Reshaping an antibody against a bacterial mRNA interferase

The target was a bacterial mRNA interferase, an enzyme that cuts messenger RNA. The site spanned a helix near its C-terminus and a neighboring stretch of strand and loops. The binder was an antibody Fv, made of heavy and light variable domains.

Target sequence: MVVKYTPKQKDIVYVDFNPTKGHEQKGYRPAVVISTDTFNKFTKMVIVCPITSNTKEFPTHYLLKETKQVTGSVLCEHIRSIDYEDRKVKFVEKMTDNDFSYVMSLLEACLSE

Starting antibody: VH: EVKLLESGPGLVQPSQTLSLTCTVSGFSVLLYLVSWVRQPPGKGLEWIAAIIGKRSKKYNSALKSRLSINRDTSKSQVFLKMNSLQTEDTAIYFCTRNLDGFQDDYWGPGTMVTVSS VL: DIQMTQSPPSLSASLGDKVTITCQASQDLRKNLAWYQQKPGKAPRQLIRYASKLSLGTPSRFSGSGSGRDFSFSISNVASEDIASYYCLQTLHPATFGAGTKLEIK

Nothing was tested at the bench, so every structure and every change in binding here came from computation. Each round mutated the best design so far, called the parent, and was judged against it. Numbering runs sequentially along each chain rather than following an antibody scheme. Abbreviations such as Tyr102 mean target residues unless marked heavy or light.

The first round changed heavy aspartate 100 to serine and light asparagine 32 to phenylalanine. Both old residues hydrogen-bonded to Lys65, the aspartate through its own backbone. The pair was predicted to improve binding and became the parent. The serine settled against Tyr62 and Tyr102, and the phenylalanine against Leu63 and Lys65. A ring plausibly suited the leucine and the lysine's hydrocarbon stem, though either mutation could have driven the gain.

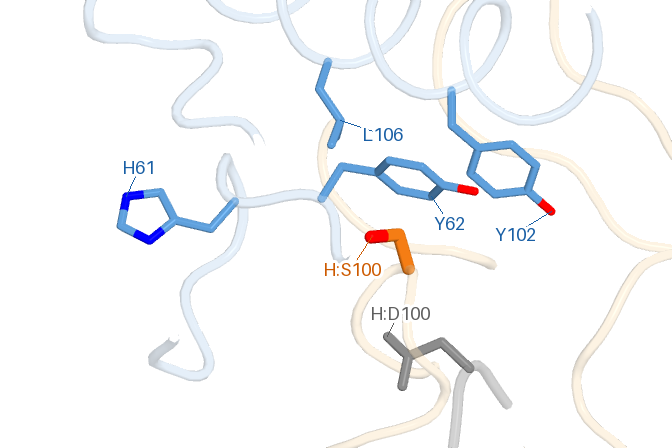
Heavy aspartate 100 to serine near Tyr62 and Tyr102, with the old side chain gray, the new one orange and the target blue. Only one of the repeated predictions is pictured each time, with dashes for its possible hydrogen bonds; a bond that most other predictions lack is treated as absent in the text.

Round two took heavy serine 100 to arginine, beside those tyrosines, and light arginine 49 to serine, at a framework salt bridge with Glu57. The result was a poorer predicted binder. The new arginine reached Leu106 and the Pro59 backbone, but the serine made no lasting contact. Losing the charge pairing at Glu57 was a likely cost.

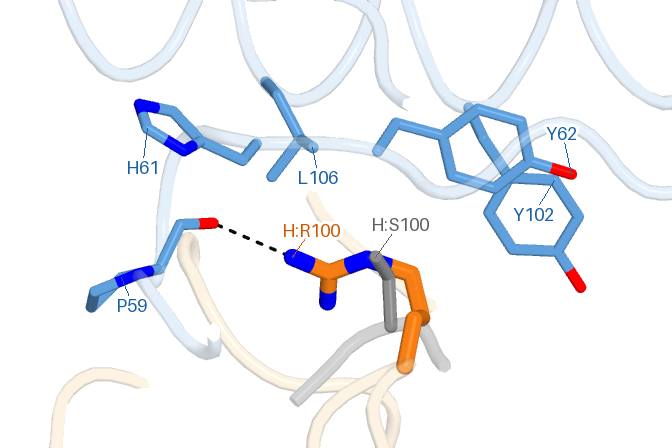
Heavy serine 100 to arginine among Pro59, Tyr62, Tyr102 and Leu106.

Next came heavy leucine 31 to glycine and light phenylalanine 32 to methionine. The leucine lay against Pro59 and Ala109, the phenylalanine against Leu63 and Lys65. Predicted binding fell sharply. Methionine kept both partners, while glycine only grazed Pro59 and Leu106, suggesting that missing hydrophobic bulk contributed.

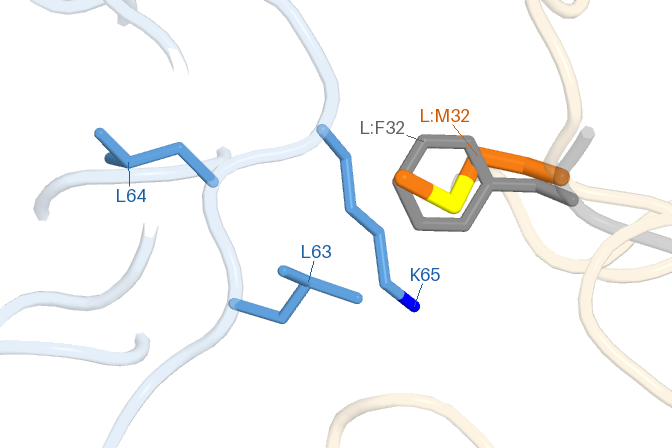
Light phenylalanine 32 to methionine beside Leu63 and Lys65.

Round four made one mutation, heavy leucine 99 to tyrosine, where the third heavy loop rested on Glu57 and Pro59. It was predicted to impair binding. Tyrosine traded Pro59 for Phe58, and heavy Ser56 lost hydrogen bonds to the helix. Leucine's shape apparently fitted the proline better.

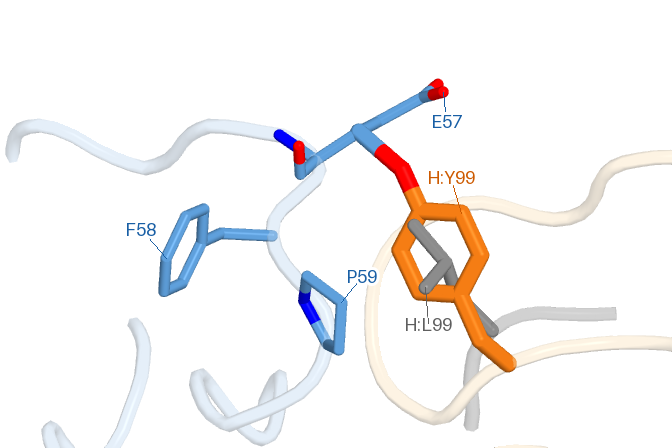
Heavy leucine 99 to tyrosine near Glu57, Phe58 and Pro59.

Round five paired heavy tyrosine 32 to tryptophan, at a contact with Pro59, with light phenylalanine 32 to leucine, over Leu63 and Lys65. This was a much poorer predicted binder. Tryptophan still met Pro59, but leucine no longer reached Leu63. Less coverage there, or strain from the larger ring, could have been responsible.

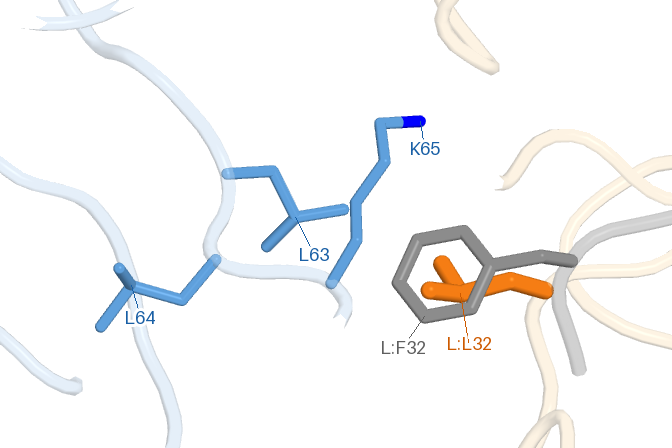
Light phenylalanine 32 to leucine beside Leu63 and Lys65.

In round six the mutations were heavy isoleucine 52 to leucine and light histidine 93 to asparagine. The isoleucine nestled against Tyr102 and Leu106, with a backbone hydrogen bond to Ser105, and the histidine touched Asn98. A better predicted binder emerged and took over as parent. Leucine kept the old contacts and also pressed against Ser105, while asparagine hydrogen-bonded to Glu66. Moving the side chain's branch point outward may have improved the fit, though the new polar contact could equally have helped.

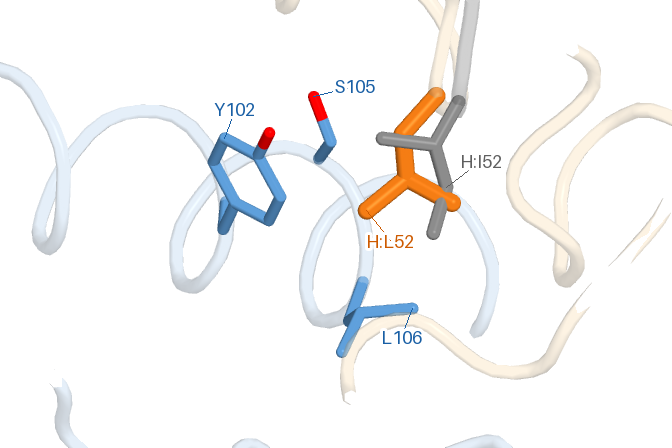
Heavy isoleucine 52 to leucine against Tyr102, Ser105 and Leu106.

Round seven combined heavy lysine 58 to arginine with heavy glycine 101 to glutamine. The lysine hydrogen-bonded to Asn98 and Ser101 and leaned on Tyr102; the glycine had no stable partner. Predicted binding was essentially unchanged, so the parent stayed. Arginine added hydrogen bonds to Tyr102 and the Asn98 backbone, and glutamine reached Tyr62, but heavy Leu99 left Glu57. Gains and losses may have canceled.

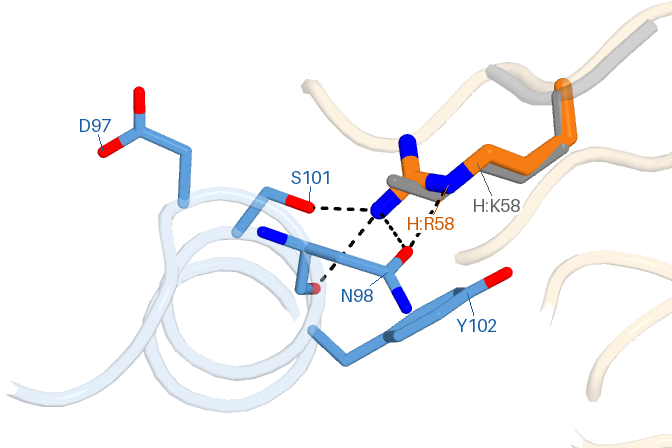
Heavy lysine 58 to arginine near Asn98, Ser101 and Tyr102.

Round eight changed only heavy leucine 52 to tryptophan, in its seat on Tyr102, Ser105 and Leu106. That was predicted to impair binding severely. Tryptophan retained just Tyr102, and neighboring loop residues rearranged their contacts. The double ring was probably too large to sit against the helix.

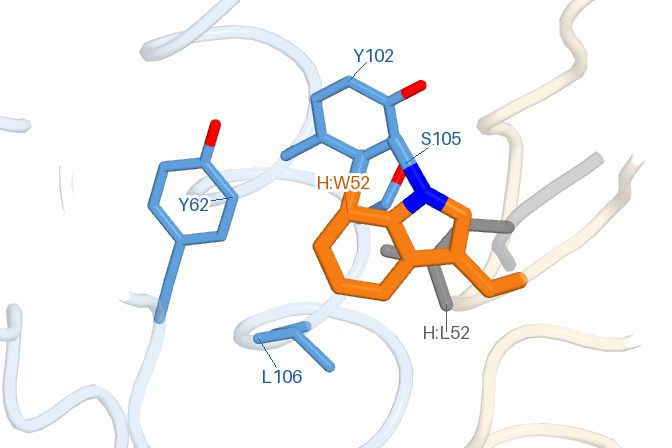
Heavy leucine 52 to tryptophan among Tyr62, Tyr102, Ser105 and Leu106.

Round nine tried heavy tyrosine 32 to lysine, at Pro59, and heavy leucine 52 to isoleucine, on the helix. The design was a far poorer predicted binder. Lysine found no lasting partner, and isoleucine gave up the packing against Ser105. Both losses could have mattered, since proline tends to favor an aromatic neighbor.

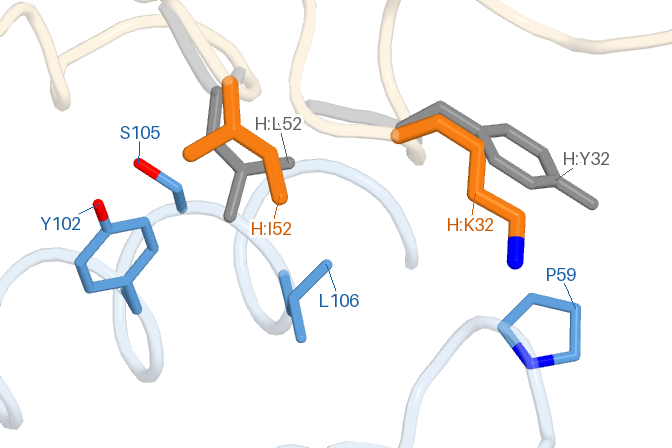
Heavy tyrosine 32 to lysine and leucine 52 to isoleucine, with Pro59, Tyr102, Ser105 and Leu106.

The tenth round brought heavy glycine 53 to phenylalanine, where the loop just brushed Ser105, and light phenylalanine 32 to glutamate, over Leu63 and Lys65. Predicted binding dropped steeply. The new ring met Ser105, and glutamate formed a salt bridge with Lys65 but let go of Leu63. An exposed charge pair may have been a poor trade for hydrophobic cover, or the ring may have crowded the helix.

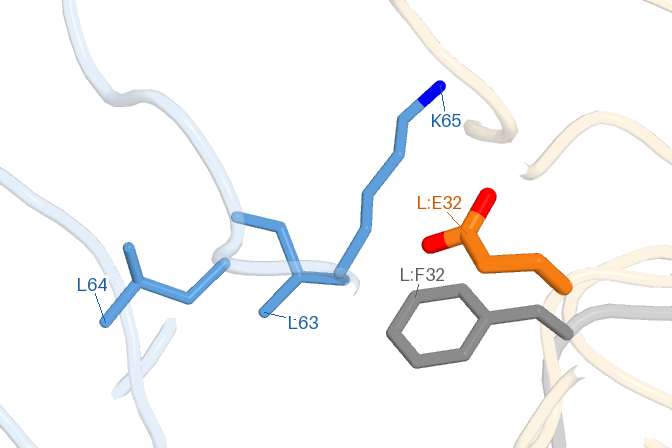
Light phenylalanine 32 to glutamate beside Leu63 and Lys65.

Round eleven made heavy leucine 31 to tyrosine, between Pro59 and Ala109, and heavy glycine 53 to lysine, next to Ser105. Together they were predicted to impair binding greatly. Tyrosine added Thr60, and lysine stretched along Ser105, Glu108 and Ala109 to the Ser112 backbone. However, heavy Leu52 lost Tyr102 and its bond to Ser105, so the added bulk seemed to unseat an existing anchor.

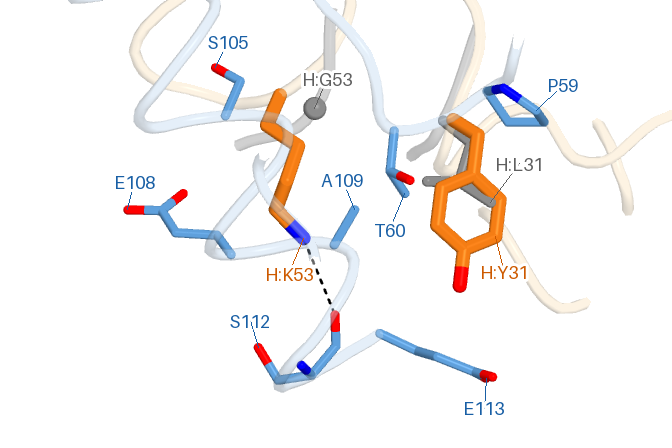
Heavy leucine 31 to tyrosine and glycine 53 to lysine, with Pro59, Thr60, Ser105, Glu108 and Ala109.

Round twelve introduced heavy lysine 54 to arginine and light leucine 92 to glycine. The lysine hydrogen-bonded to Ser112 and Glu113, and the leucine touched Lys65. Predicted binding held about level, and the parent was kept. Arginine preserved the bonds to both residues' backbones, while glycine lost contact. Either basic side chain seemed workable there, and the leucine perhaps contributed little.

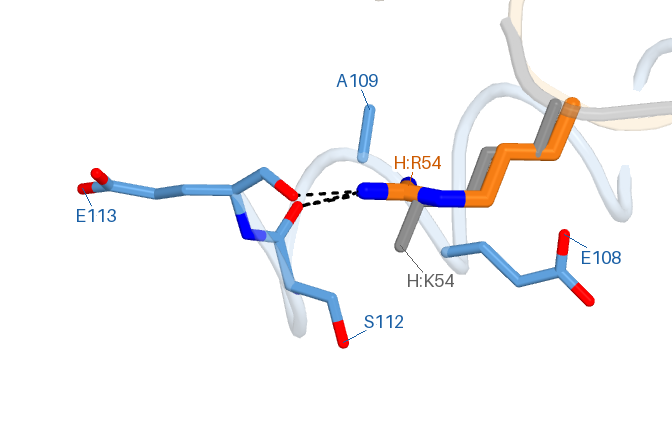
Heavy lysine 54 to arginine near Glu108, Ser112 and Glu113.

Round thirteen joined heavy glycine 53 to glutamate, beside Ser105, with light arginine 49 to lysine, at the Glu57 salt bridge. A much poorer predicted binder resulted. Lysine maintained the bridge, but the glutamate landed near the like-charged Glu108, and heavy Lys54 lost its bonds to Ser112. Repulsion may have contributed, although aromatic and basic replacements at this glycine had also fared badly, pointing to limited room.

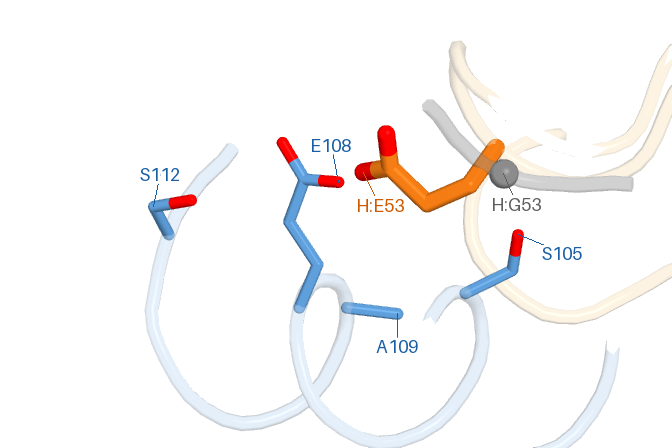
Heavy glycine 53 to glutamate near Ser105, Glu108 and Ala109.

Round fourteen changed heavy serine 100 to glycine, where the side chain touched Tyr62. This alone was predicted to impair binding. Glycine made no stable contact, and adjacent heavy Leu99 came away from Glu57 and Pro59. The extra flexibility may have loosened the loop.

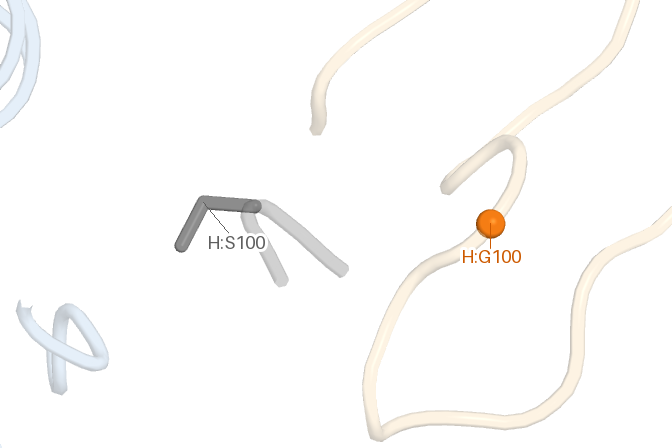
Heavy serine 100 to glycine, with no target residue near enough to draw.

Round fifteen tested heavy lysine 58 to arginine by itself, amid Asn98, Ser101 and Tyr102. It was predicted to improve binding and was carried forward. Arginine kept the lysine's contacts and added a hydrogen bond to the Asn98 backbone, probably because its broad guanidinium group offered more donors. In hindsight, the glutamine in round seven appeared to have offset this benefit.

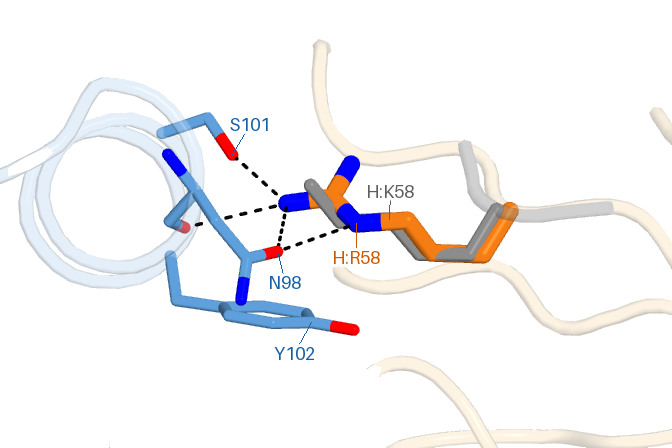
Heavy lysine 58 to arginine against Asn98, Ser101 and Tyr102.

Round sixteen made heavy serine 56 to lysine and heavy leucine 99 to glutamate. The serine hydrogen-bonded to Ser101, Tyr102 and Ser105, while the leucine covered Glu57 and Pro59. The pair was predicted to impair binding heavily. Lysine reached Asn98 and Ser101 but lost the bonds to Ser105 and the helix backbone, and glutamate merely skimmed Lys65. A close polar fit and a hydrophobic contact had both gone, and either could explain the drop.

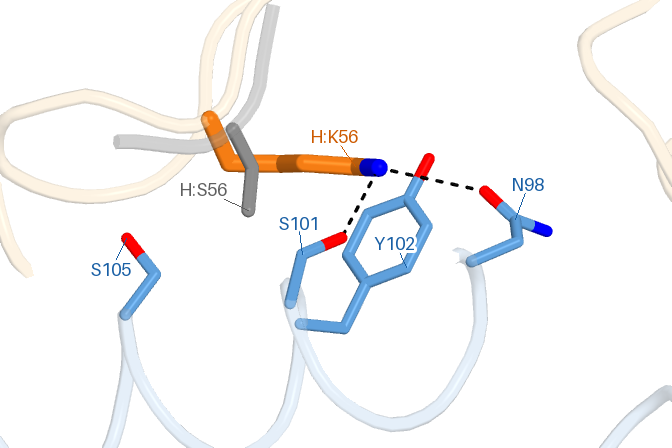
Heavy serine 56 to lysine near Asn98, Ser101, Tyr102 and Ser105.

Round seventeen took heavy leucine 30 to phenylalanine, against Glu113, and heavy leucine 52 to phenylalanine, against Tyr102, Ser105 and Leu106. This design was a far poorer predicted binder. The first ring hardly reached the target. The second kept its neighbors but lost the backbone bond to Ser105, as tryptophan had, again suggesting too much bulk.

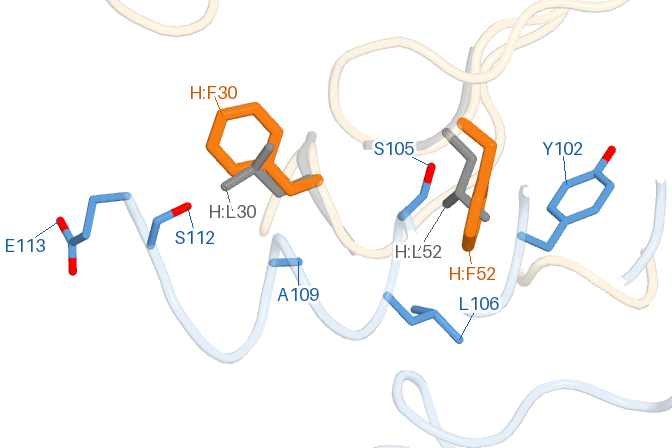
Heavy leucines 30 and 52 to phenylalanine, with Tyr102, Ser105, Leu106 and Glu113.

Round eighteen changed heavy leucine 30 to isoleucine, at Glu113, and heavy leucine 31 to lysine, at Pro59 and Ala109. Predicted binding declined. Isoleucine shifted to Ala109, lysine made only glancing contacts, and heavy Lys54 lost its bonds to the target's terminal backbone. A charged side chain probably suited this nonpolar patch poorly.

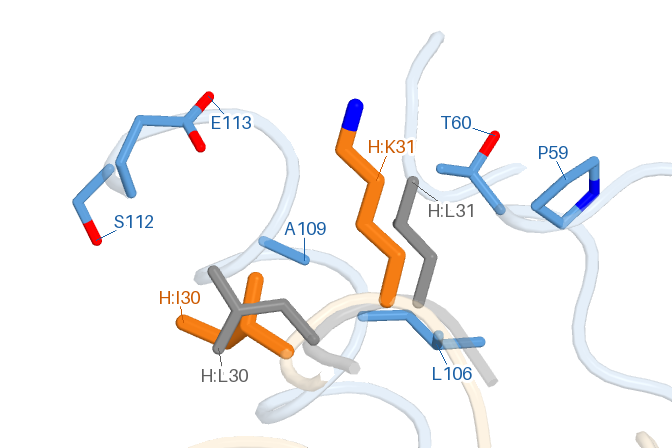
Heavy leucine 30 to isoleucine and leucine 31 to lysine, with Pro59, Ala109 and Glu113.

The best design came from round fifteen, a far better predicted binder than the start, with a confidently modelled interface. It carried heavy Leu52, Arg58 and Ser100, and light Phe32 and Asn93.

Final antibody: VH: EVKLLESGPGLVQPSQTLSLTCTVSGFSVLLYLVSWVRQPPGKGLEWIAAILGKRSKRYNSALKSRLSINRDTSKSQVFLKMNSLQTEDTAIYFCTRNLSGFQDDYWGPGTMVTVSS VL: DIQMTQSPPSLSASLGDKVTITCQASQDLRKFLAWYQQKPGKAPRQLIRYASKLSLGTPSRFSGSGSGRDFSFSISNVASEDIASYYCLQTLNPATFGAGTKLEIK

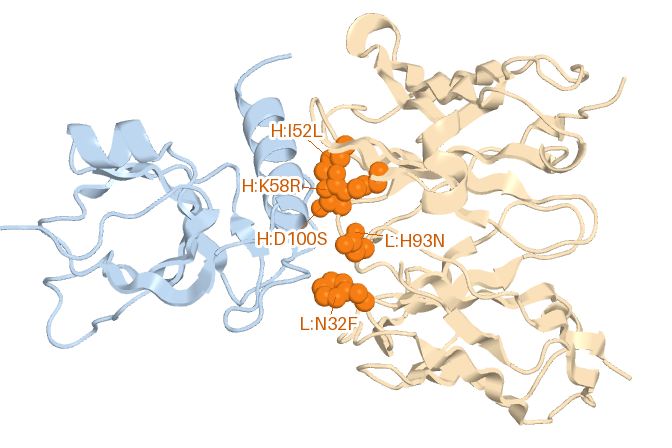
The final complex, with the target pale blue, the antibody pale orange and the mutated side chains as orange spheres.

The predictions favored a second heavy loop fitted closely to the helix: leucine at 52 against Tyr102, Ser105 and Leu106, glycine at 53, a small hydrogen-bonding serine at 56, and arginine at 58 for Asn98 and Ser101. Basic residues at heavy 54 and 55 met the C-terminus and Glu108. Around Pro59, the predictions favored heavy Leu31, Tyr32 and Leu99, with Ser100 beside Tyr62. On the light chain they favored phenylalanine at 32 over Leu63 and Lys65, arginine at 49 for Glu57, and asparagine at 93 for Glu66.

The things to avoid were rings at heavy 52, side chains at heavy 53, glycine at heavy 100, and charges in place of hydrophobic contacts. The evidence was firmest for heavy 52, 58, 99 and 100, each of which was mutated alone; the other preferences rested on paired mutations or on modelled contacts.